# Substitutions in an antibody against ribosome-binding factor A

The target is ribosome-binding factor A from Planctomycetota.

Target sequence: MRRRSLQIASNIQRELQNRLARGLSDPRIKGLITVTRVELSDDLKHAKAFISVMPDQHAKLTMHGLTSATGKLRREVMDRIHIKEMPTLRFVYDEGHKAQMEVMALLEKDRQQREERQPSDAEDPEA

Starting antibody Fv, numbered sequentially along each chain: VH: EVQLQESGPSLVKPSQTLSLTCSVTGDSMSRGFYNWIRKFPGNKLEYMGYIHGSRSHYYNPSLKSRISITRDTSKNQYYLQLNSVTTEDTATYYCARSRLRTNERYWGQGTTLTVSS VL: DVLMTQTPLSLPVSLGDQASISCRSSQSLLDSDGDTDLEWYLQKPGQSPKLLIYKASNRYSGVPDRFSGSGSGTDFTLKISRVEAEDLGVYYCFQNQFEPFTFGAGTKLELK

Predicted structure:
């Protein structure tokens, strides 16, 4: 039961990520979208797909766009994978991955601030 | 080539259960969407629901408490059951197969079913 | 539910005329993959519906090039450049992007 649940979740995650990587035309859906994991209920009837959006400023509208597209995305995944019964699908924002990405952004900002302490003789980039 | 054919009674009494069969040839029913659509007198079309090759199904909420779509792959058939019919369920019923990946569409000929006492 | 409004409901024509049928959805059909899941069907008397156009503008296999579909978002048009006798019947737009999938009320293309 748990092993089968993990296999189904992995297949759904892969197909969702592949589909989202082809790009999206909904103007609400912007930025880099990652399916960080899929969790399946014990009865295998319900799937939560956890989503990371970078940069974070696009997250709210992107989640609205994904929620609107849920039915179509579910049908597309269902028609591509071999499973006995396709679970319901729900998109959930990945708060843990957001925290990780915020730490990485702060480290990069700190690095840039140290480098800017000597900006006076900056030359044009090499052409 | 994929072919679909509806079969079942042409007359059902009010409050009874409507039962129709779609026989599929040229297709193993392992993938794709197997739909039911109906056309009312006056030419209005209504999408009723589907069963997928993965056994997942969808029902139009307007019919949710009354509709069931099932299949039997050993007979290469899928079925429509509509409970508690009224004269408003009088229509021509179509079965149809679709695939999202290939945009394939195949329709049966339709079967007219009258609900009358 | 997405309401599909077709106009006109009846379209009298002479053979050889250009015909134009409008379909408007109550919400945008712009989907996540850049396609619009809007289809056009023709149903001739005594026959099942036949797909003419899928994804708003693509002709289905075997459909003559006098049929063309256009539009996006909420407004869609089917055009027939020169109507032939075999084109008479009822035309439906259909959206299969959002459940429940819904048809327009139909446009009857008929001789004057």
């Amino acid at each position: 039961m748990r092993r089968r649940s993990l296999q189904i979740a992995s297949n759904i995650q892969r197909e969702l990520q592949n589909r989202l990587a082809r790009g999206l035309s909904d103007p609400r859906i912007k930025g880099l979208i990652t399916v960080t994991r899929v969790e399946l209920s014990d009865d295998l009837k319900h799937a939560k797909a956890f989503i990371s959006v970078m940069p974070d400023q696009h997250a709210k509208l992107t989640m609205h766009g994904l929620t609107s597209a849920t039915g179509k995305l579910r049908r597309e995944v269902m028609d591509r994978i071999h499973i006995k019964e396709m679970p319901t699908l729900r998109f959930v924002y990945d708060e843990g991955h957001k925290a990780q990405m915020e730490v990485m952004a702060l480290l990069e900002k700190d690095r840039q601030q140290r480098e800017e302490r000597q900006p006076s003789d900056a030359e044009d980039p090499e052409a | 080539e994929v072919q679909l054919q509806e079969s079942g009674p042409s007359l059902v009494k009010p409050s009874q259960t409507l039962s129709l069969t779609c026989s599929v040839t040229g297709d193993s029913m392992s993938r794709g969407f197997y739909n039911w659509i109906r056309k009312f007198p006056g030419n209005k079309l209504e999408y009723m629901g589907y069963i997928h090759g993965s056994r997942s199904h969808y029902y139009n909420p307007s019919l949710k408490s009354r509709i069931s779509i099932t299949r039997d792959t050993s007979k290469n058939q899928y079925y429509l059951q509509l409970n508690s019919v009224t004269t408003e369920d009088t229509a021509t019923y179509y079965c149809a197969r679709s695939r999202l990946r290939t945009n394939e569409r195949y329709w049966g000929q339709g079967t007219t079913l009258t609900v009358s006492s | 539910d997405v309401l599909m409004t077709q106009t006109p409901l009846s379209l009298p024509v002479s053979l050889g005329d250009q015909a134009s049928i409008s379909c408007r959805s109550s919400q945008s059909l712009l989907d996540s993959d850049g396609d619009t899941d809007l289809e056009w069907y023709l149903q001739k008397p005594g026959q099942s519906p036949k797909l003419l156009i899928y994804k708003a503008s693509n002709r289905y296999s075997g459909v003559p090039d006098r049929f063309s579909g256009s539009g996006s978002g909420t407004d869609f048009t089917l055009k027939i450049s020169r109507v032939e006798a075999e084109d008479l019947g009822v035309y439906y737009c259909f959206q299969n992007q959002f459940e429940p999938f819904t048809f327009g009320a139909g446009t009857k293309l008929e001789l004057k």

All structures here are computed, and every gain, loss or tie in binding is a prediction rather than a measurement.

## Light-chain S32T

Problem: What does an extra methyl group do in the first light-chain loop?

Solution: S32T leaves computed binding about the same. Serine hydrogen-bonds to target R19 and S25, whereas threonine packs against target D26, I29 and G65. Light-chain D31 also loses its backbone bond to target S25. The new packing may simply offset the lost bonds, and the starting design stays.

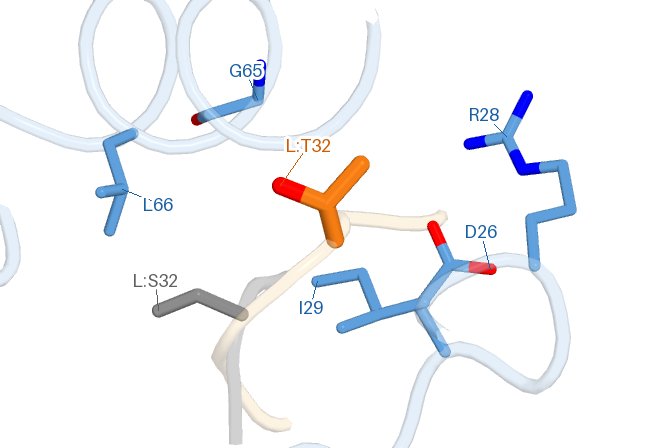
Light-chain S32T near target D26, I29 and G65, with the old binder laid onto the new pose, the old side chain gray, the new one orange and target residues blue. Here and below, any dashes link polar atoms that lie close in one sampled model; only those that persist from model to model count as bonds in the text.

## Light-chain D31K/D33K

Problem: What happens when two aspartates in this loop become lysines?

Solution: D31K/D33K is predicted to bind far worse. The aspartates form salt bridges with target K72 and R19, respectively. The variant cannot be placed reliably, so its contacts are unknown, but repulsion from those positive residues is a plausible cause.

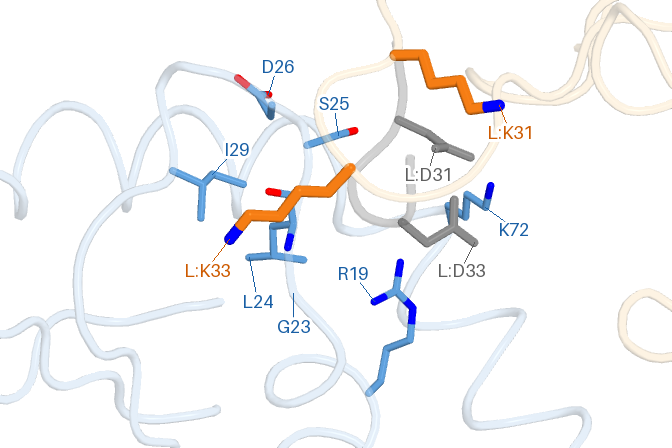
Light-chain D31K/D33K near target R19 and K72, with the variant laid onto the earlier design's pose.

## Heavy-chain Y50N

Problem: How does a small polar side chain compare with an aromatic ring?

Solution: Computed binding drops sharply with Y50N. Tyrosine lies against target R75 and M78, a surface that asparagine is probably too small to cover. Its own contacts are uncertain because the model finds no convincing arrangement.

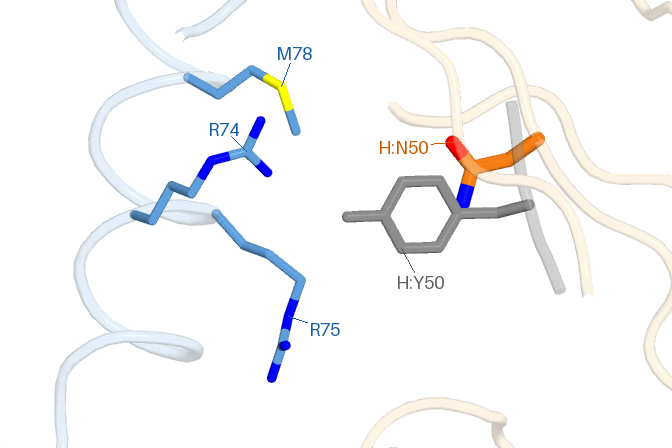
Heavy-chain Y50N beside target R74, R75 and M78.

## Light-chain Q97L

Problem: What comes of a nonpolar residue here in the third light-chain loop?

Solution: Q97L is predicted to bind more tightly and becomes the best design so far. Leucine keeps glutamine's backbone hydrogen bond to target R75 and adds packing against target K72, whose long carbon stem likely suits a greasy neighbor.

Contacts shift elsewhere too. Heavy-chain Y50 gains a hydrogen bond to target R74, while heavy-chain R99 loses its salt bridge with target D79, so the benefit may not be purely local.

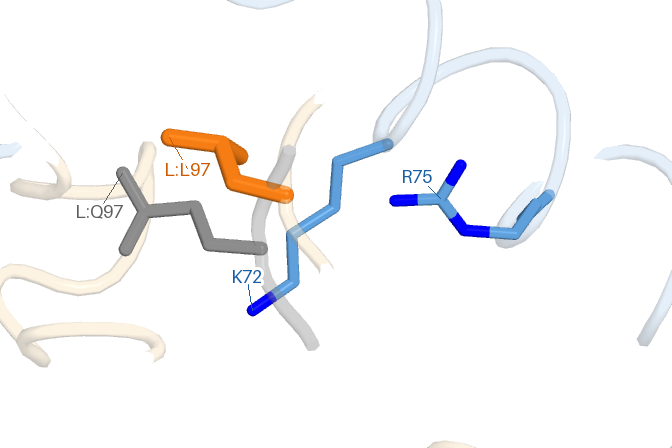
Light-chain Q97L beside target K72 and R75.

## Heavy-chain Y50W/light-chain D33N

Problem: What follows from enlarging the ring and neutralizing an aspartate?

Solution: Y50W/D33N is predicted to bind about as well as the Q97L design, which stays in place. Tryptophan preserves the packing on target R75 and M78 but lacks tyrosine's bond to target R74. Asparagine trades salt bridges with target R19 and K72 for hydrogen bonds to target R19 and E76, removing a like-charge pairing with E76. Gains and losses may cancel.

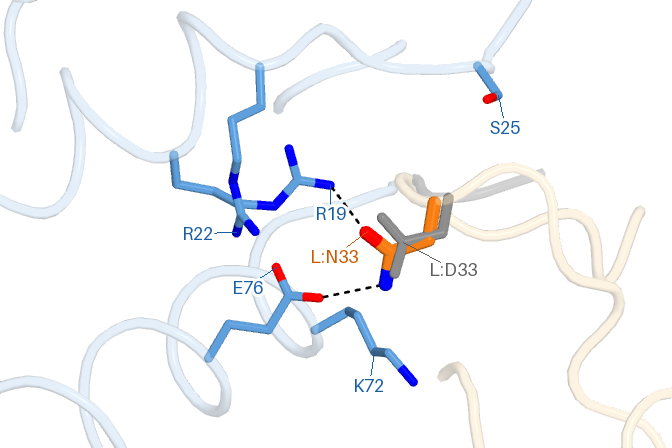
Light-chain D33N near target R19, K72 and E76.

## Light-chain S32T with L97 present

Problem: How does threonine fare now that the light chain carries L97?

Solution: This time S32T is predicted to boost binding, and it is kept. Threonine retains serine's hydrogen bonds to target R19 and S25, adds one to E76, and nestles against L24, K72 and L73. Its methyl group appears to supply packing without costing polar contacts. The same substitution can therefore behave differently after a change in another loop.

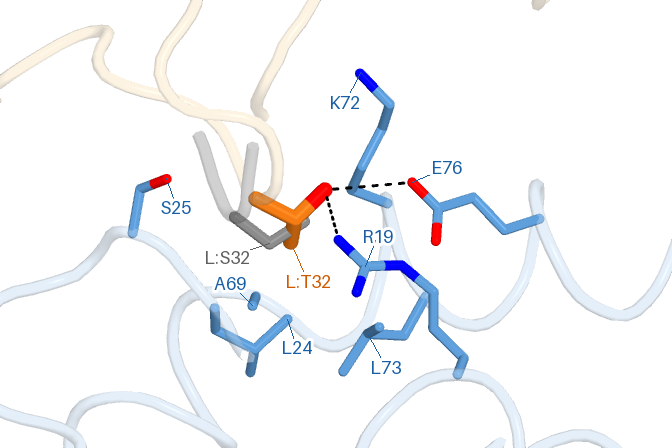
Light-chain S32T among target R19, L24, S25, K72, L73 and E76.

## Light-chain D33Q

Problem: What does a longer, neutral side chain do at position 33?

Solution: D33Q is predicted to destabilize the complex severely. The salt bridge with target R19 gives way to a hydrogen bond with target E76, and heavy-chain L100 loses its packing on target K72. Lost charge may not be the whole explanation, since asparagine was tolerated alongside heavy-chain Y50W. That shorter amide still bonded to R19, which glutamine does not.

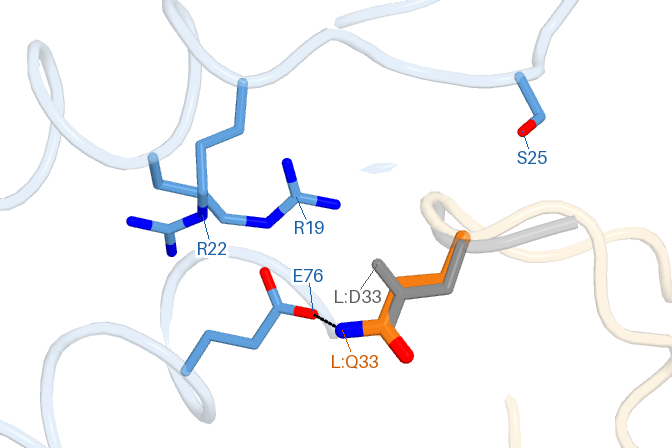
Light-chain D33Q near target R19 and E76.

## Light-chain N96Q/F98L

Problem: How much do the residues flanking L97 matter?

Solution: Computed binding goes down with N96Q/F98L. Before and after, position 96 only grazes target R75 and position 98 only grazes target S68. Light-chain L97 loses its packing on target K72, suggesting an indirect effect on the loop that cannot be assigned to either substitution.

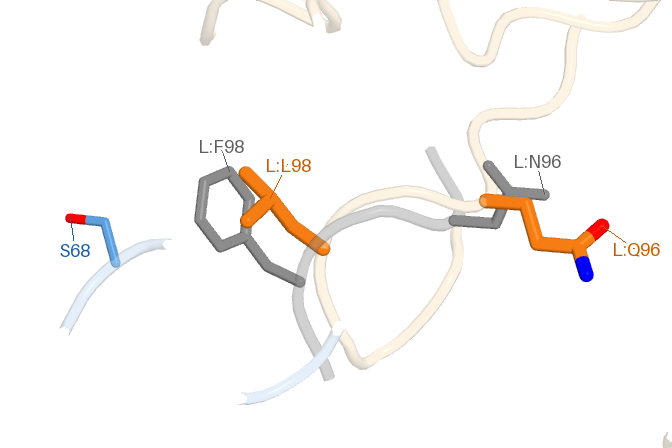
Light-chain N96Q/F98L with target S68.

## Light-chain T32S/F98H

Problem: What if serine returns while histidine replaces phenylalanine?

Solution: T32S/F98H is predicted to bind more weakly. Serine makes only faint contacts where threonine hydrogen-bonds and packs, while histidine, like phenylalanine, just brushes target S68. Losing threonine is a likely cause given its earlier benefit, though histidine may contribute.

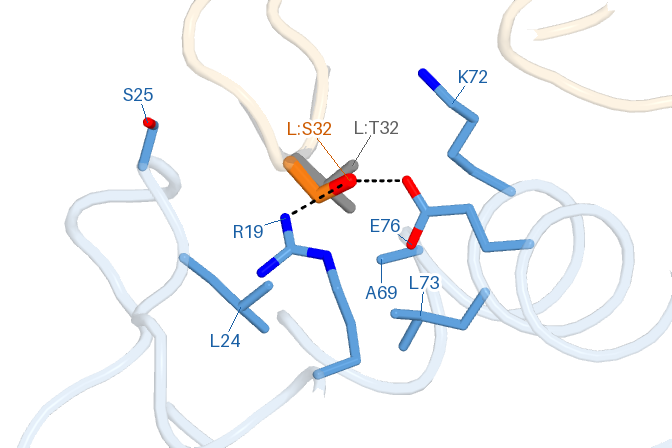
Light-chain T32S among target R19, L24, K72, L73 and E76.

## Light-chain T32R/G34D

Problem: How does the first light-chain loop respond to two larger, charged residues?

Solution: T32R/G34D is predicted to diminish binding greatly. Arginine rests against target G23, L24 and S25 without threonine's hydrogen bonds. Aspartate makes no lasting contact, whereas glycine's backbone bonds to target S25. Heavy-chain contacts also rearrange, suggesting that the antibody shifts to accommodate one or both.

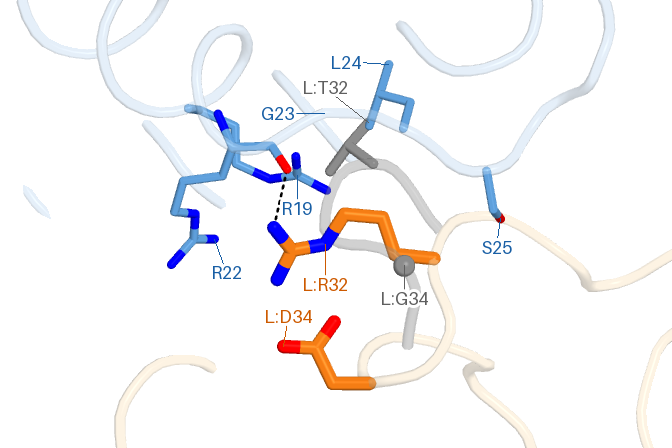
Light-chain T32R/G34D near target R19, G23, L24 and S25, with the old binder laid onto the new pose.

## Light-chain E99N

Problem: What does swapping this glutamate for a shorter amide do?

Solution: The E99N variant is predicted to bind much more weakly. Glutamate both packs against target R75 and forms a salt bridge with it, while asparagine offers only a hydrogen bond. Light-chain T32 also loses its packing on target K72 and L73. Both reach and charge probably matter here.

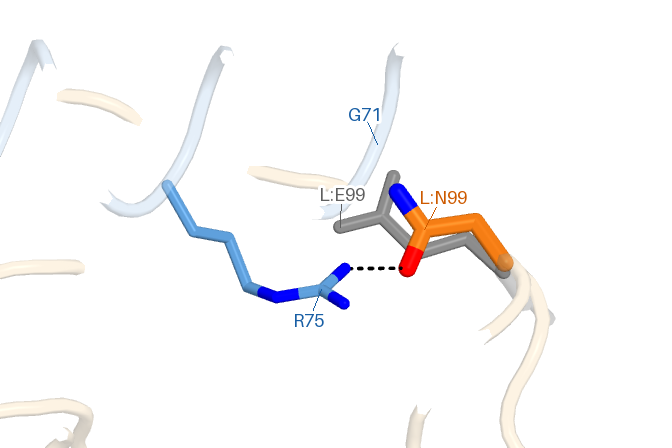
Light-chain E99N beside target G71 and R75.

## Heavy-chain S54E/R55T

Problem: What happens when the second heavy-chain loop gains an acid and loses an arginine?

Solution: S54E/R55T is predicted to stabilize the complex, making it the best design so far. Glutamate packs against target K84, which serine hardly reaches. Threonine removes a positive charge near that lysine and hydrogen-bonds to its backbone and to target E85. Reduced repulsion and new contacts could both help, but neither substitution is tested alone.

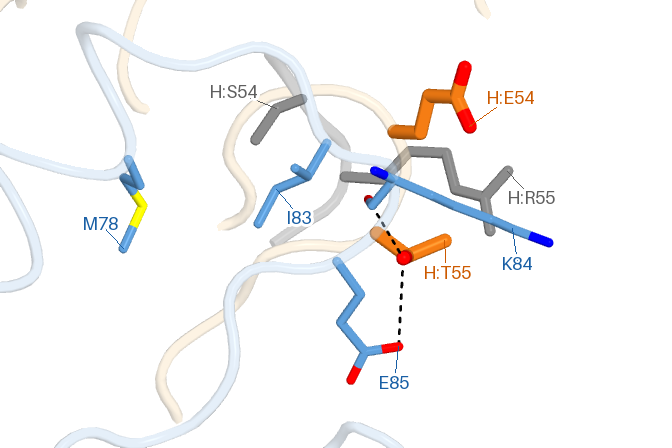
Heavy-chain S54E/R55T near target K84 and E85.

## Heavy-chain T55D/light-chain L97E

Problem: How do two acids fare next to target lysines?

Solution: T55D/L97E is predicted to bind worse. Aspartate keeps the backbone-to-backbone bond with target K84 but loses threonine's other hydrogen bonds and brings negative charge close to target E85. Glutamate exchanges leucine's packing on target K72 for a salt bridge. Either change could be responsible.

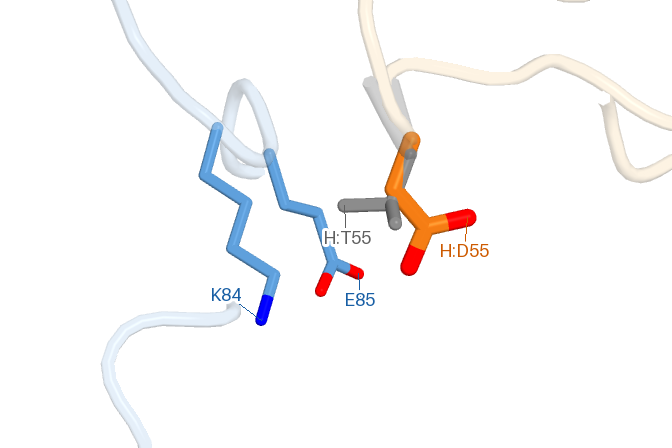
Heavy-chain T55D beside target K84 and E85.

## Heavy-chain H52V

Problem: What changes when valine replaces histidine?

Solution: Computed binding falls steeply with H52V. Valine still packs on target M78 but cannot make histidine's hydrogen bond to target D79. Nearby heavy-chain bonds to target R74 and E85 also disappear, so histidine may help position the whole loop.

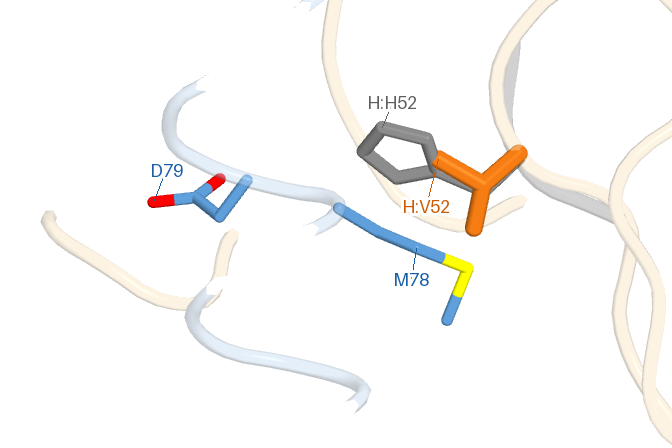
Heavy-chain H52V beside target M78 and D79.

## The resulting design

The best design overall carries heavy-chain S54E/R55T and light-chain S32T/Q97L. It is predicted to bind far better than the start, with a confidently modelled interface.

Final sequences: VH: EVQLQESGPSLVKPSQTLSLTCSVTGDSMSRGFYNWIRKFPGNKLEYMGYIHGETSHYYNPSLKSRISITRDTSKNQYYLQLNSVTTEDTATYYCARSRLRTNERYWGQGTTLTVSS VL: DVLMTQTPLSLPVSLGDQASISCRSSQSLLDTDGDTDLEWYLQKPGQSPKLLIYKASNRYSGVPDRFSGSGSGTDFTLKISRVEAEDLGVYYCFQNLFEPFTFGAGTKLELK

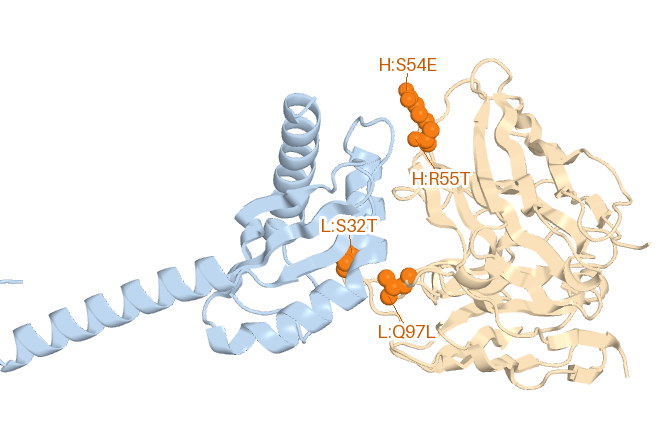
The final complex, with the target pale blue, the binder pale orange and side chains that differ from the start shown as orange spheres.

## What this target wants from a binder

Around target R75, M78 and D79, the predictions favor a large aromatic at heavy-chain 50, a hydrogen-bonding histidine at heavy-chain 52 and glutamate at light-chain 99. Near target K84 and E85, they favor heavy-chain E54 and T55 as a pair.

Around target R19 and K72, they favor light-chain L97 for packing and, with it, the compact T32 for both packing and hydrogen bonds. Light-chain D31 and D33 supply complementary charge, although a short amide at 33 may be tolerated.

The predictions argue against lysines replacing those two aspartates, glutamine at light-chain 33, bulky charged residues at light-chain 32 and 34 together, and smaller side chains that give up the contacts with target R75, M78 or D79.